Mutations in a minibinder against a lysozyme inhibitor domain

The target was a C-type lysozyme inhibitor domain-containing protein from Novosphingobium.

Target sequence: MLRTSLACLVTLAALATGAQEAHAQARRQIFVQNACSRPLRVLLDYTDHKGLHDQGWYYFNPRESSYLRSPAGDKLTQIEDIPLYAYAETTDTGRKLHWQGNGPEMKRDGGIYRSMPLTTKVDGDGDILARITCD

Starting binder: MTVEEFFEKMYEEILKILEESDDEDAVVLFNLQVSKELYEKIKDKLKEYGIKIADKEEKKDEKGNPVVDMTFEVNRDNIDFLFEIKDIVLEALQ

Folding the sequences together gives this model.
């Protein structure tokens, strides 16, 4: 994995890029917390052993936390050593908020969205906990 | 991509969001992740220029290196401060 996480990493010159490292990467369920008092929709790609997947928009009520699931209801998994990137925006009629940063572009429904790396940690159950904040 | 190219691209992308929004008060919460070392070099200059960090989180990247995530509130009125951030970052990286 070739990523630059130094000061120069404000650029995306790092090649989006896993191989040969002799380790078995754990797959972890993805638990997302909308820590805002506003409803959000989140565009998030995830990576498992089959590669990168785009499931589209995930909708969260204010203060809602939930596992990411397929349309069939199965919890999605992500390889632990790969960052989660997301774009988010509010969905109510209040002041419009957009979350973006120095992540890759994501395409959905004819739109192009600049993502940001989500703040994540592995919780006590072994899940990836990702948090989106607006306060 | 260079720091200069990155900020020019971010400026263009954020400006497009703000200009295309029906809400004149729309805000882009721009997340900028930098090394902790770079953060320490620029934090006083950001404050000196009056650039408010709306949210800050210290963490480690996927390689275990210390990083700081800064969130800036960008709107139609203040978007040009992105170029001030660029200049501060470029100076610190010399």
């Amino acid at each position: 994995m070739l990523r630059t996480s130094l000061a120069c990493l404000v650029t995306l010159a790092a090649l989006a890029t896993g191989a040969q490292e002799a380790h078995a990467q754990a797959r972890r369920q993805i638990f997302v917390q909308n820590a805002c008092s506003r409803p959000l929709r989140v565009l998030l790609d995830y990576t498992d052993h089959k590669g990168l997947h785009d499931q589209g928009w995930y909708y969260f009520n204010p203060r809602e936390s939930s596992y990411l699931r397929s349309p069939a209801g199965d919890k999605l998994t992500q390889i632990e050593d790969i960052p989660l990137y997301a774009y988010a925006e509010t969905t109510d009629t209040g002041r419009k908020l957009h979350w973006q940063g120095n992540g890759p572009e994501m395409k959905r429904d004819g739109g192009i969205y600049r993502s940001m790396p989500l703040t994540t940690k592995v919780d006590g159950d072994g899940d990836i906990l990702a948090r989106i904040t607006c306060d | 991509m260079t720091v200069e190219e990155f900020f020019e691209k971010m400026y263009e992308e954020i400006l497009k969001i703000l200009e295309e929004s029906d809400d004149e008060d729309a805000v882009v919460l721009f997340n900028l992740q930098v090394s902790k070392e770079l953060y320490e070099k620029i934090k006083d200059k950001l404050k000196e220029y009056g650039i408010k960090i709306a949210d800050k989180e210290e963490k480690k990247d996927e390689k275990g290196n210390p990083v700081v995530d800064m969130t800036f509130e960008v709107n139609r009125d203040n978007i040009d401060f992105l170029f001030e951030i660029k200049d501060i970052v470029l100076e610190a990286l010399q």

All structures and binding outcomes described here were predicted by computer, and none was measured.

In the Gln33Asn mutant, the binder's predicted hold on the target was weaker. Gln33, in the binder's first strand, had only grazed target Val10, Asn102 and Pro117. The mutant could not be placed reliably on the target, a loss those faint contacts did not explain.

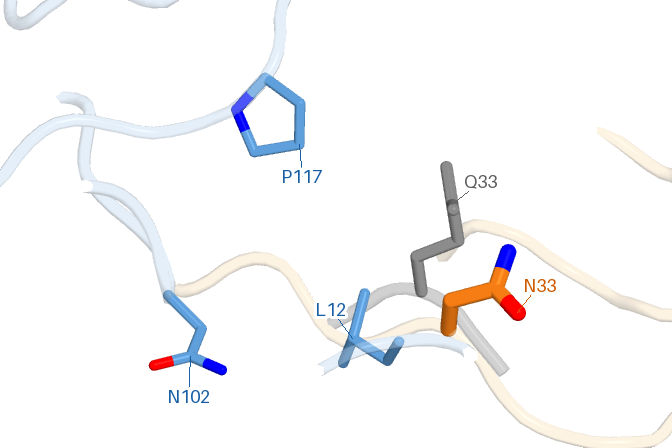
Gln33Asn near target Leu12, Asn102 and Pro117, with the old side chain gray, the new one orange and target residues blue. The close-ups each come from a single predicted structure, whose polar contacts are dashed; the text goes by what most predictions agree on, which may be fewer bonds.

Asn31Lys was predicted to bind far more loosely than the parent sequence, the best design up to that point. Binder Asn31 had shared a backbone hydrogen bond with target Gln100 and rested against target Met116. No dependable complex emerged, perhaps because a long, charged side chain fitted poorly beside the methionine.

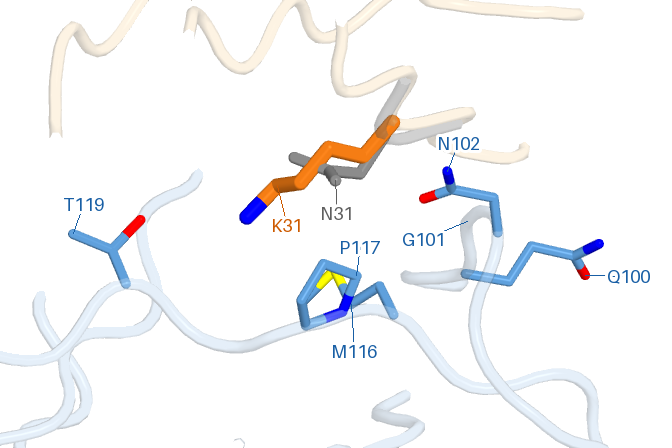
Asn31Lys, laid onto the parent pose, with target Gln100, Met116 and Pro117.

The computed affinity of Met1Ile sank below that of the parent sequence. The binder's first residue had made no lasting target contact, so nothing at the interface accounted for the mutant's uncertain placement.

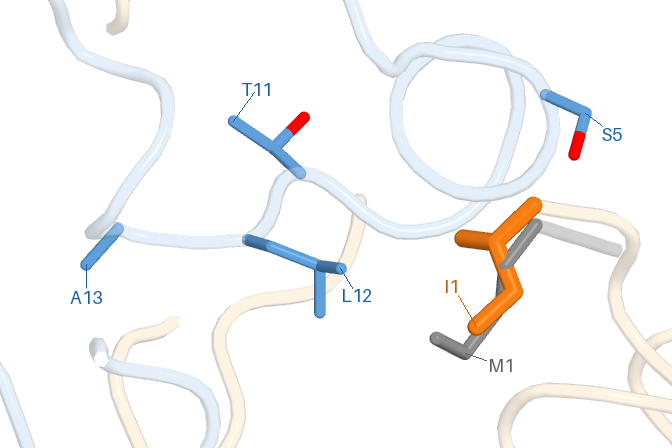
Met1Ile with target Ser5, Thr11, Leu12 and Ala13.

Val3Leu seemed to leave predicted affinity about where it was, and was not kept. This position in the binder's first helix lost its contact with target Val10, while binder Glu62 gained one with target Pro83.

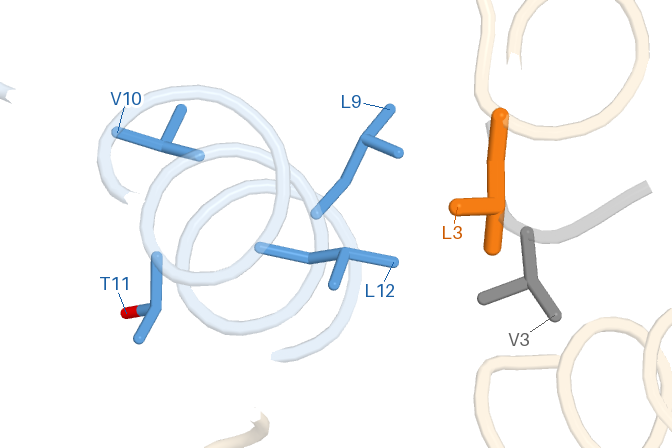
Val3Leu with target Leu9, Val10, Thr11 and Leu12.

When introduced into the binder, Val27Ala greatly improved predicted binding, and the mutant became the parent sequence. Valine had lain against target Arg95 and Leu97; alanine gave up that packing but kept the backbone hydrogen bonds to target Lys96 and His98. The binder shifted, its Asp25 gaining a backbone hydrogen bond to target Arg95 and its Glu62 meeting target Asp81 and Pro83, while its Glu57 lost a hydrogen bond to target Thr119. The smaller side chain may have let the paired strands settle together more comfortably.

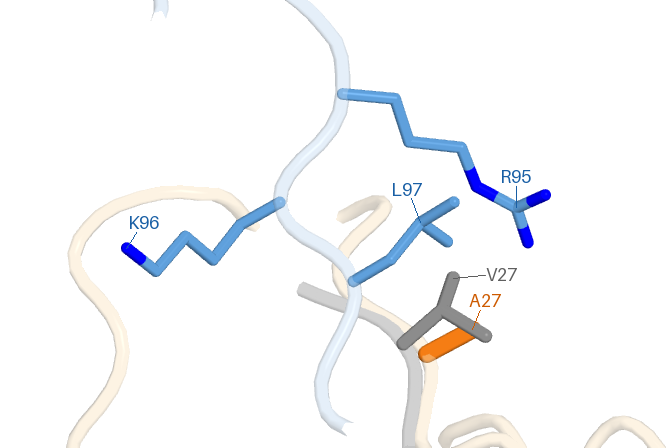
Val27Ala with target Arg95, Lys96 and Leu97.

Modelled affinity following Phe6Leu/Phe30Leu/Gln33Asn/Asp55Asn turned out higher, and all four mutations were carried forward. Binder Leu30 still sat against target Gly101, but Leu6 only brushed target Asn102, Asn33 let go of target Asn102 and Pro117, and Asn55 lost the hydrogen bond to target Thr133. Other contacts also lapsed as the binder moved, so the gain had no evident source. No single mutation could be credited, and Gln33Asn had been unfavorable alone in the starting binder.

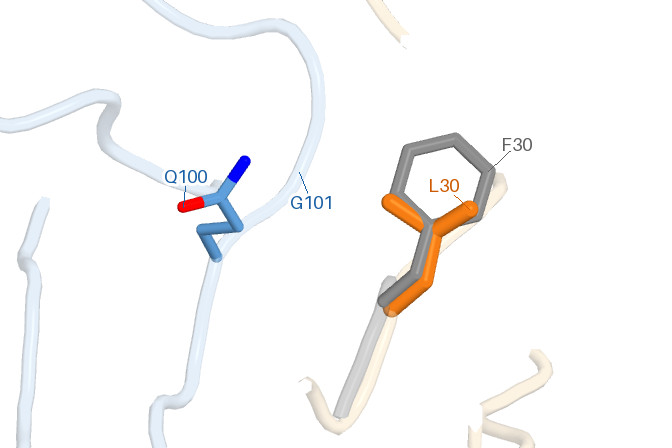
Phe30Leu with target Gln100 and Gly101.

In the Ser21Tyr/Asp23Ile/Ala27Gln/Leu29Met mutant, the predicted hold was far weaker, with no trustworthy arrangement of the complex. Binder Ser21 had skimmed target Lys96, Asp23 had hydrogen-bonded to that lysine's backbone, and Leu29 had nestled against target Trp99 and Cys134. Isoleucine could not replace the aspartate's polar group, and glutamine returned bulk to position 27, but the effects were inseparable.

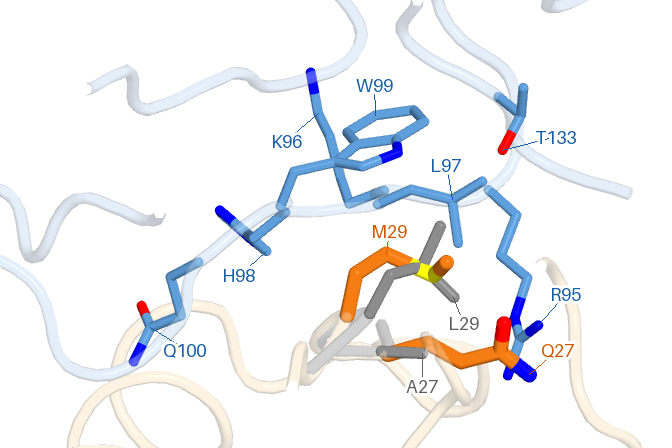
Leu29Met and Ala27Gln, laid onto the parent pose, with target Arg95 through Gln100 and Thr133.

Asp25Tyr was expected to bind much more loosely than the parent sequence. Binder Asp25, in a loop, had made a backbone hydrogen bond to target Arg95, and the mutant found no settled position. Exchanging a small acid for a neutral ring may have altered the loop or removed an attraction to the arginine.

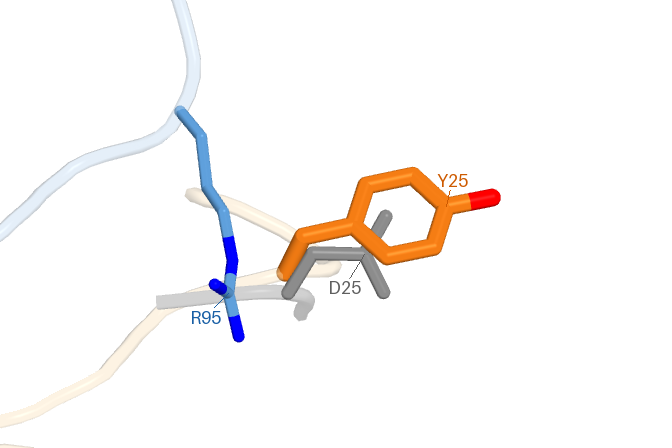
Asp25Tyr, laid onto the parent pose, with target Arg95.

The predicted affinity of Val28Gln fell far below that of the parent sequence. Binder Val28 had pressed against target Gln100, and without it the binding mode became uncertain. Valine's branched side chain favors an extended backbone, so glutamine plausibly weakened the pairing strand as well as its packing.

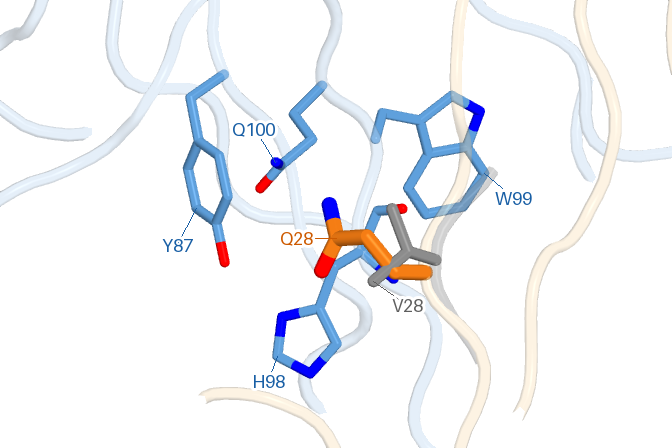
Val28Gln, laid onto the parent pose, with target Tyr87, His98, Trp99 and Gln100.

Leu6Tyr/Lys9Asp/Ile17Gln/Val28Asn appeared to leave computed affinity lower. Binder Tyr6 reached target Arg114, Asp9 removed a positive charge from beside that arginine, and both Gln17 and Asn28 hydrogen-bonded to target Gln100. In the shifted complex, however, binder Asp23 and Leu30 no longer packed against target Lys96 and Gly101, respectively. The new polar contacts may not have repaid the cost of shedding water, though no one mutation could be blamed.

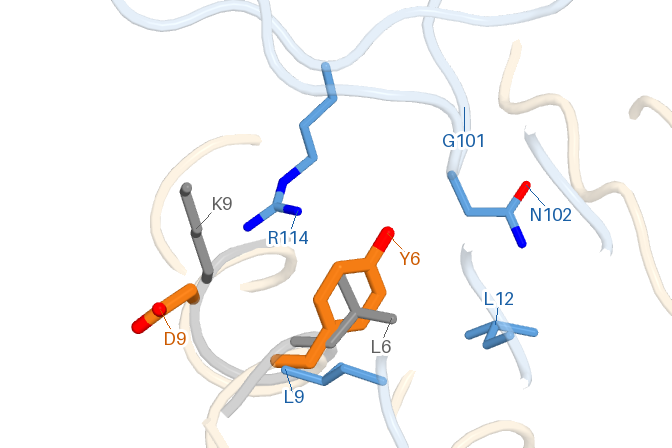
Leu6Tyr and Lys9Asp, with the parent laid onto the new pose, near target Gly101, Asn102 and Arg114.

Introducing Ala54Val improved predicted binding, and it joined the parent sequence. In the binder's second strand, alanine had scarcely reached target Asp135, whereas valine packed against both Cys134 and Asp135 at the end of the target chain. Its two extra methyl groups probably filled unused space.

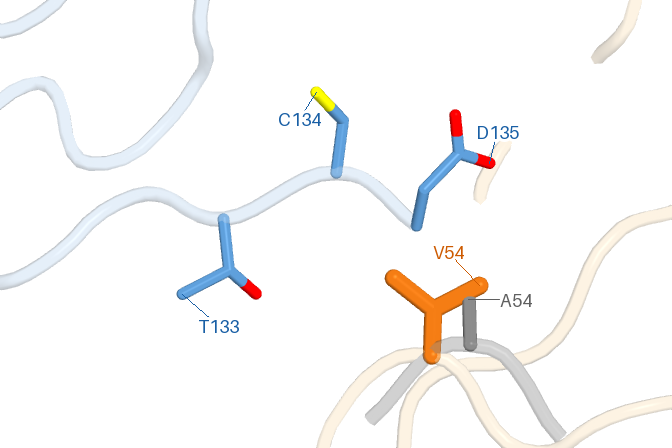
Ala54Val with target Thr133, Cys134 and Asp135.

Predicted affinity after Leu6Phe/Ala27Val/Leu29Tyr/Asn31Lys proved far lower, and no reliable complex was found. Binder Leu6 had been peripheral, but positions 27, 29 and 31 had supplied the backbone bonds to target Lys96, His98 and Gln100. The set undid the favorable Val27Ala and repeated the unfavorable Asn31Lys, so the tyrosine's own effect remained unknown.

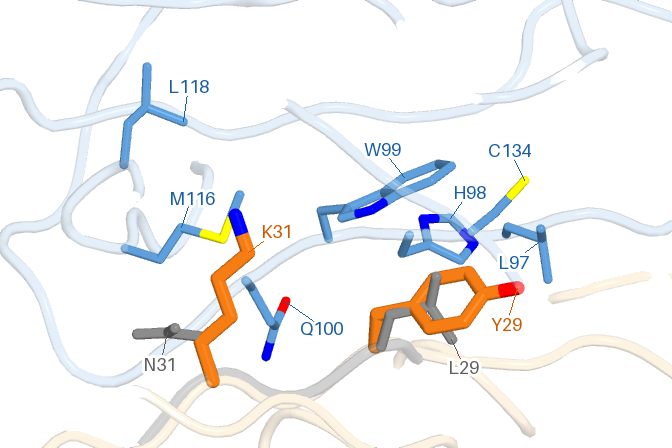
Leu29Tyr and Asn31Lys, laid onto the parent pose, with target Trp99, Gln100, Met116 and Cys134.

In the Asn55Ser mutant, the modelled hold was essentially unchanged, and the parent sequence stood. Asparagine had lightly touched target Thr119, Arg131 and Thr133, and serine touched only Thr133, suggesting that neither contributed much.

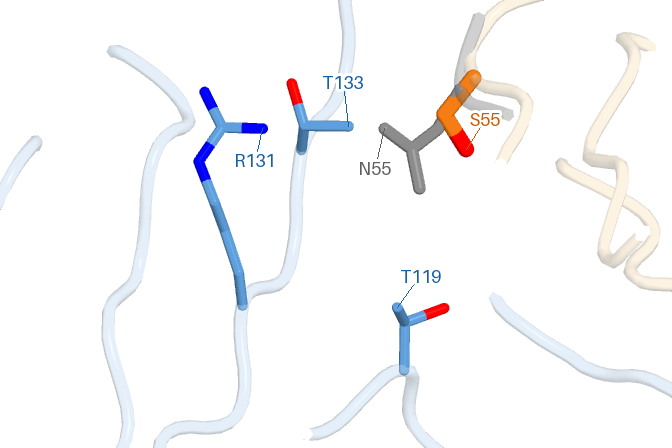
Asn55Ser with target Thr119, Arg131 and Thr133.

Ala27Tyr was predicted to be a far looser binder than the parent sequence, with no well-defined position on the target. Backbone bonds had held binder Ala27 close to target Lys96 and His98. A ring probably crowded a site where even valine had fared much worse than alanine.

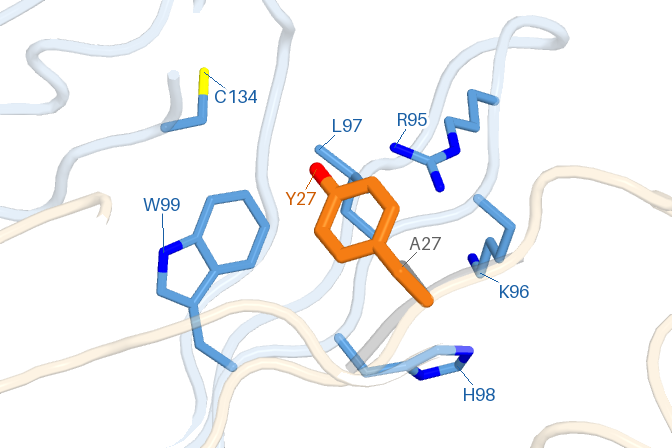
Ala27Tyr, laid onto the parent pose, with target Arg95 through Trp99 and Cys134.

The computed affinity of Leu29Ile dropped far below that of the parent sequence. Binder Leu29 had paired its backbone with target His98 and Gln100 and laid its side chain against target Trp99 and Cys134; the mutant could not be placed with confidence. Isoleucine has the same size but branches nearer the backbone, which pointed to shape as the likely difficulty.

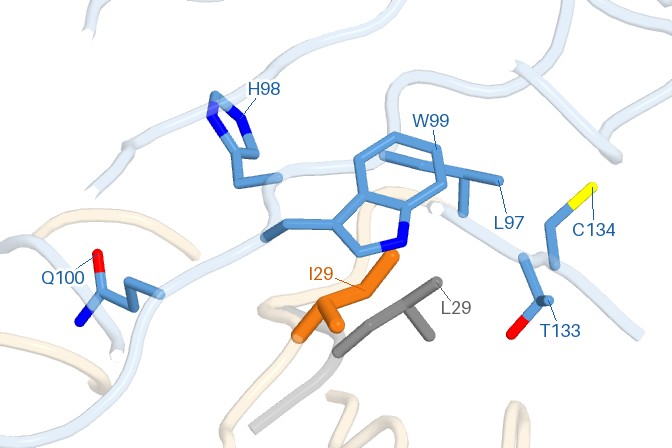
Leu29Ile, laid onto the parent pose, with target Leu97 through Gln100, Thr133 and Cys134.

Asp23Glu/Val28Gln/Val54Ile/Asn75Thr seemed to leave predicted affinity much lower, and the complex unresolved. The set lengthened the binder side chains facing target Lys96, Gln100 and Cys134, and altered one that had just reached target Arg95. Val28Gln had caused a large predicted loss alone and could have sufficed here.

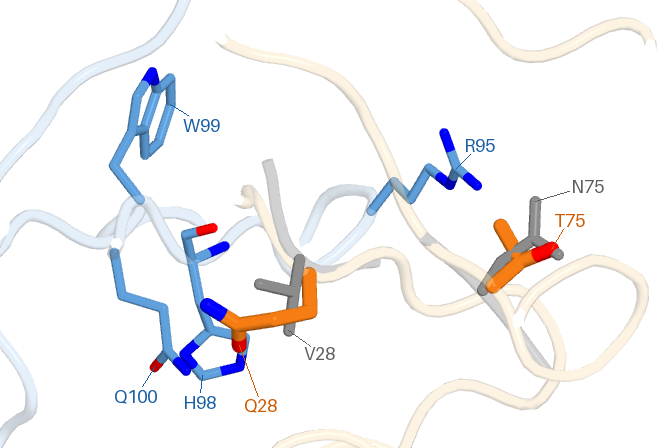
Val28Gln and Asn75Thr, laid onto the parent pose, with target Arg95, His98, Trp99 and Gln100.

When introduced together, Asp23Arg/Ala26Asp/Leu29His/Leu30Gln had little effect on predicted binding and were not retained. The binder shifted, its Arg23 resting on target Gly94 and Arg95 while its Asp26 took over the hydrogen bond to the backbone of target Lys96. Binder His29 preserved the strand pairing, packed against target Leu97 and Trp99, and hydrogen-bonded to the tryptophan. Binder Gln30 bonded to target Gln100 and the Gly101 backbone. These more polar contacts apparently balanced those they replaced.

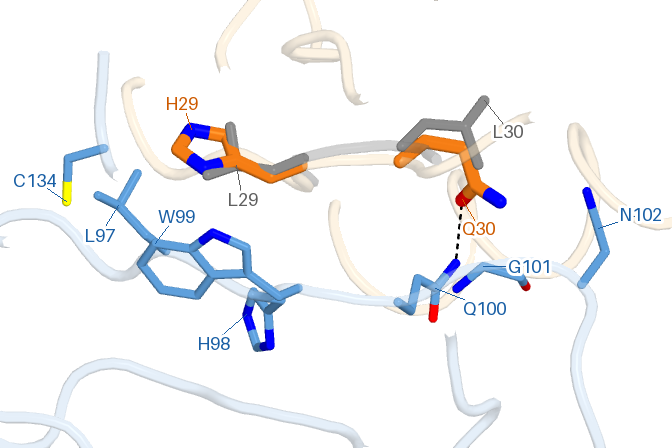
Leu29His and Leu30Gln, with the parent laid onto the new pose, near target Leu97 through Asn102 and Cys134.

Modelled affinity following Glu57Asp turned out about the same, and the parent sequence was kept. Both acids leaned on target Thr119, so the shorter side chain seemingly cost little.

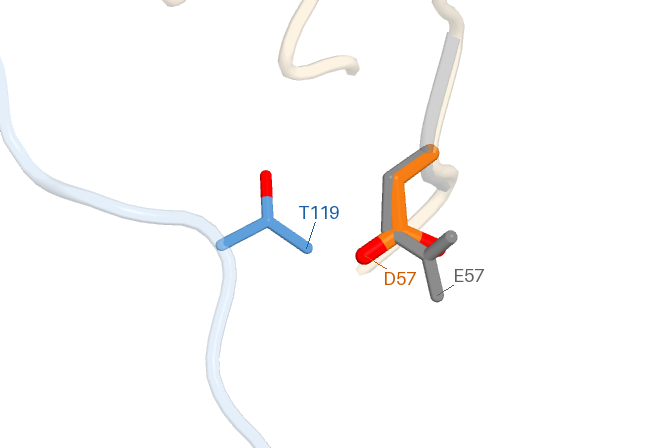
Glu57Asp, with the parent laid onto the new pose, near target Thr119.

The best design carried Phe6Leu/Val27Ala/Phe30Leu/Gln33Asn/Ala54Val/Asp55Asn. Its interface was modelled with confidence, and its predicted binding was far better than that of the starting binder.

Final sequence: MTVEELFEKMYEEILKILEESDDEDAAVLLNLNVSKELYEKIKDKLKEYGIKIVNKEEKKDEKGNPVVDMTFEVNRDNIDFLFEIKDIVLEALQ

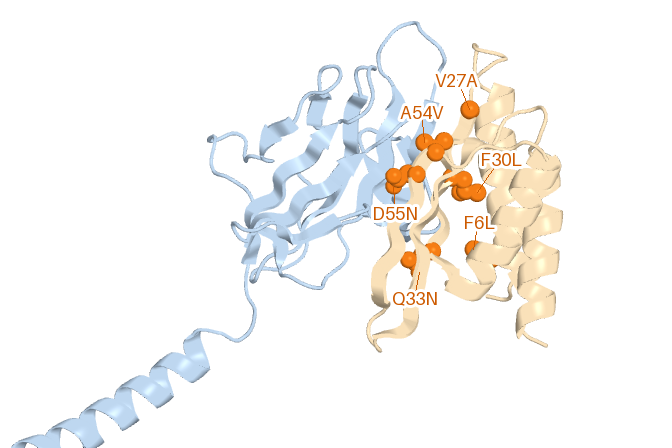
The final complex, with the target pale blue, the binder pale orange and side chains that differ from the start as orange spheres.

The predictions favored a binder whose first strand paired, through the backbone of positions 27, 29 and 31, with target Lys96, His98 and Gln100. Along that strand they preferred a small alanine at 27, valine at 28 against target Gln100, leucine at 29 against target Trp99 and Cys134, and asparagine at 31 beside target Met116. Histidine at 29 was tolerated together with three nearby changes. Further support came from binder loop aspartates near target Arg95 and Lys96, and from valine at binder position 54 against target Cys134 and Asp135.

Binder positions 3, 55 and 57 accepted conservative changes without predicted benefit. The changes to avoid, according to the predictions, were bulk at 27, glutamine at 28, isoleucine at 29, lysine at 31 and tyrosine at 25. A good fit along the paired strand appeared to matter more than extra contacts around it.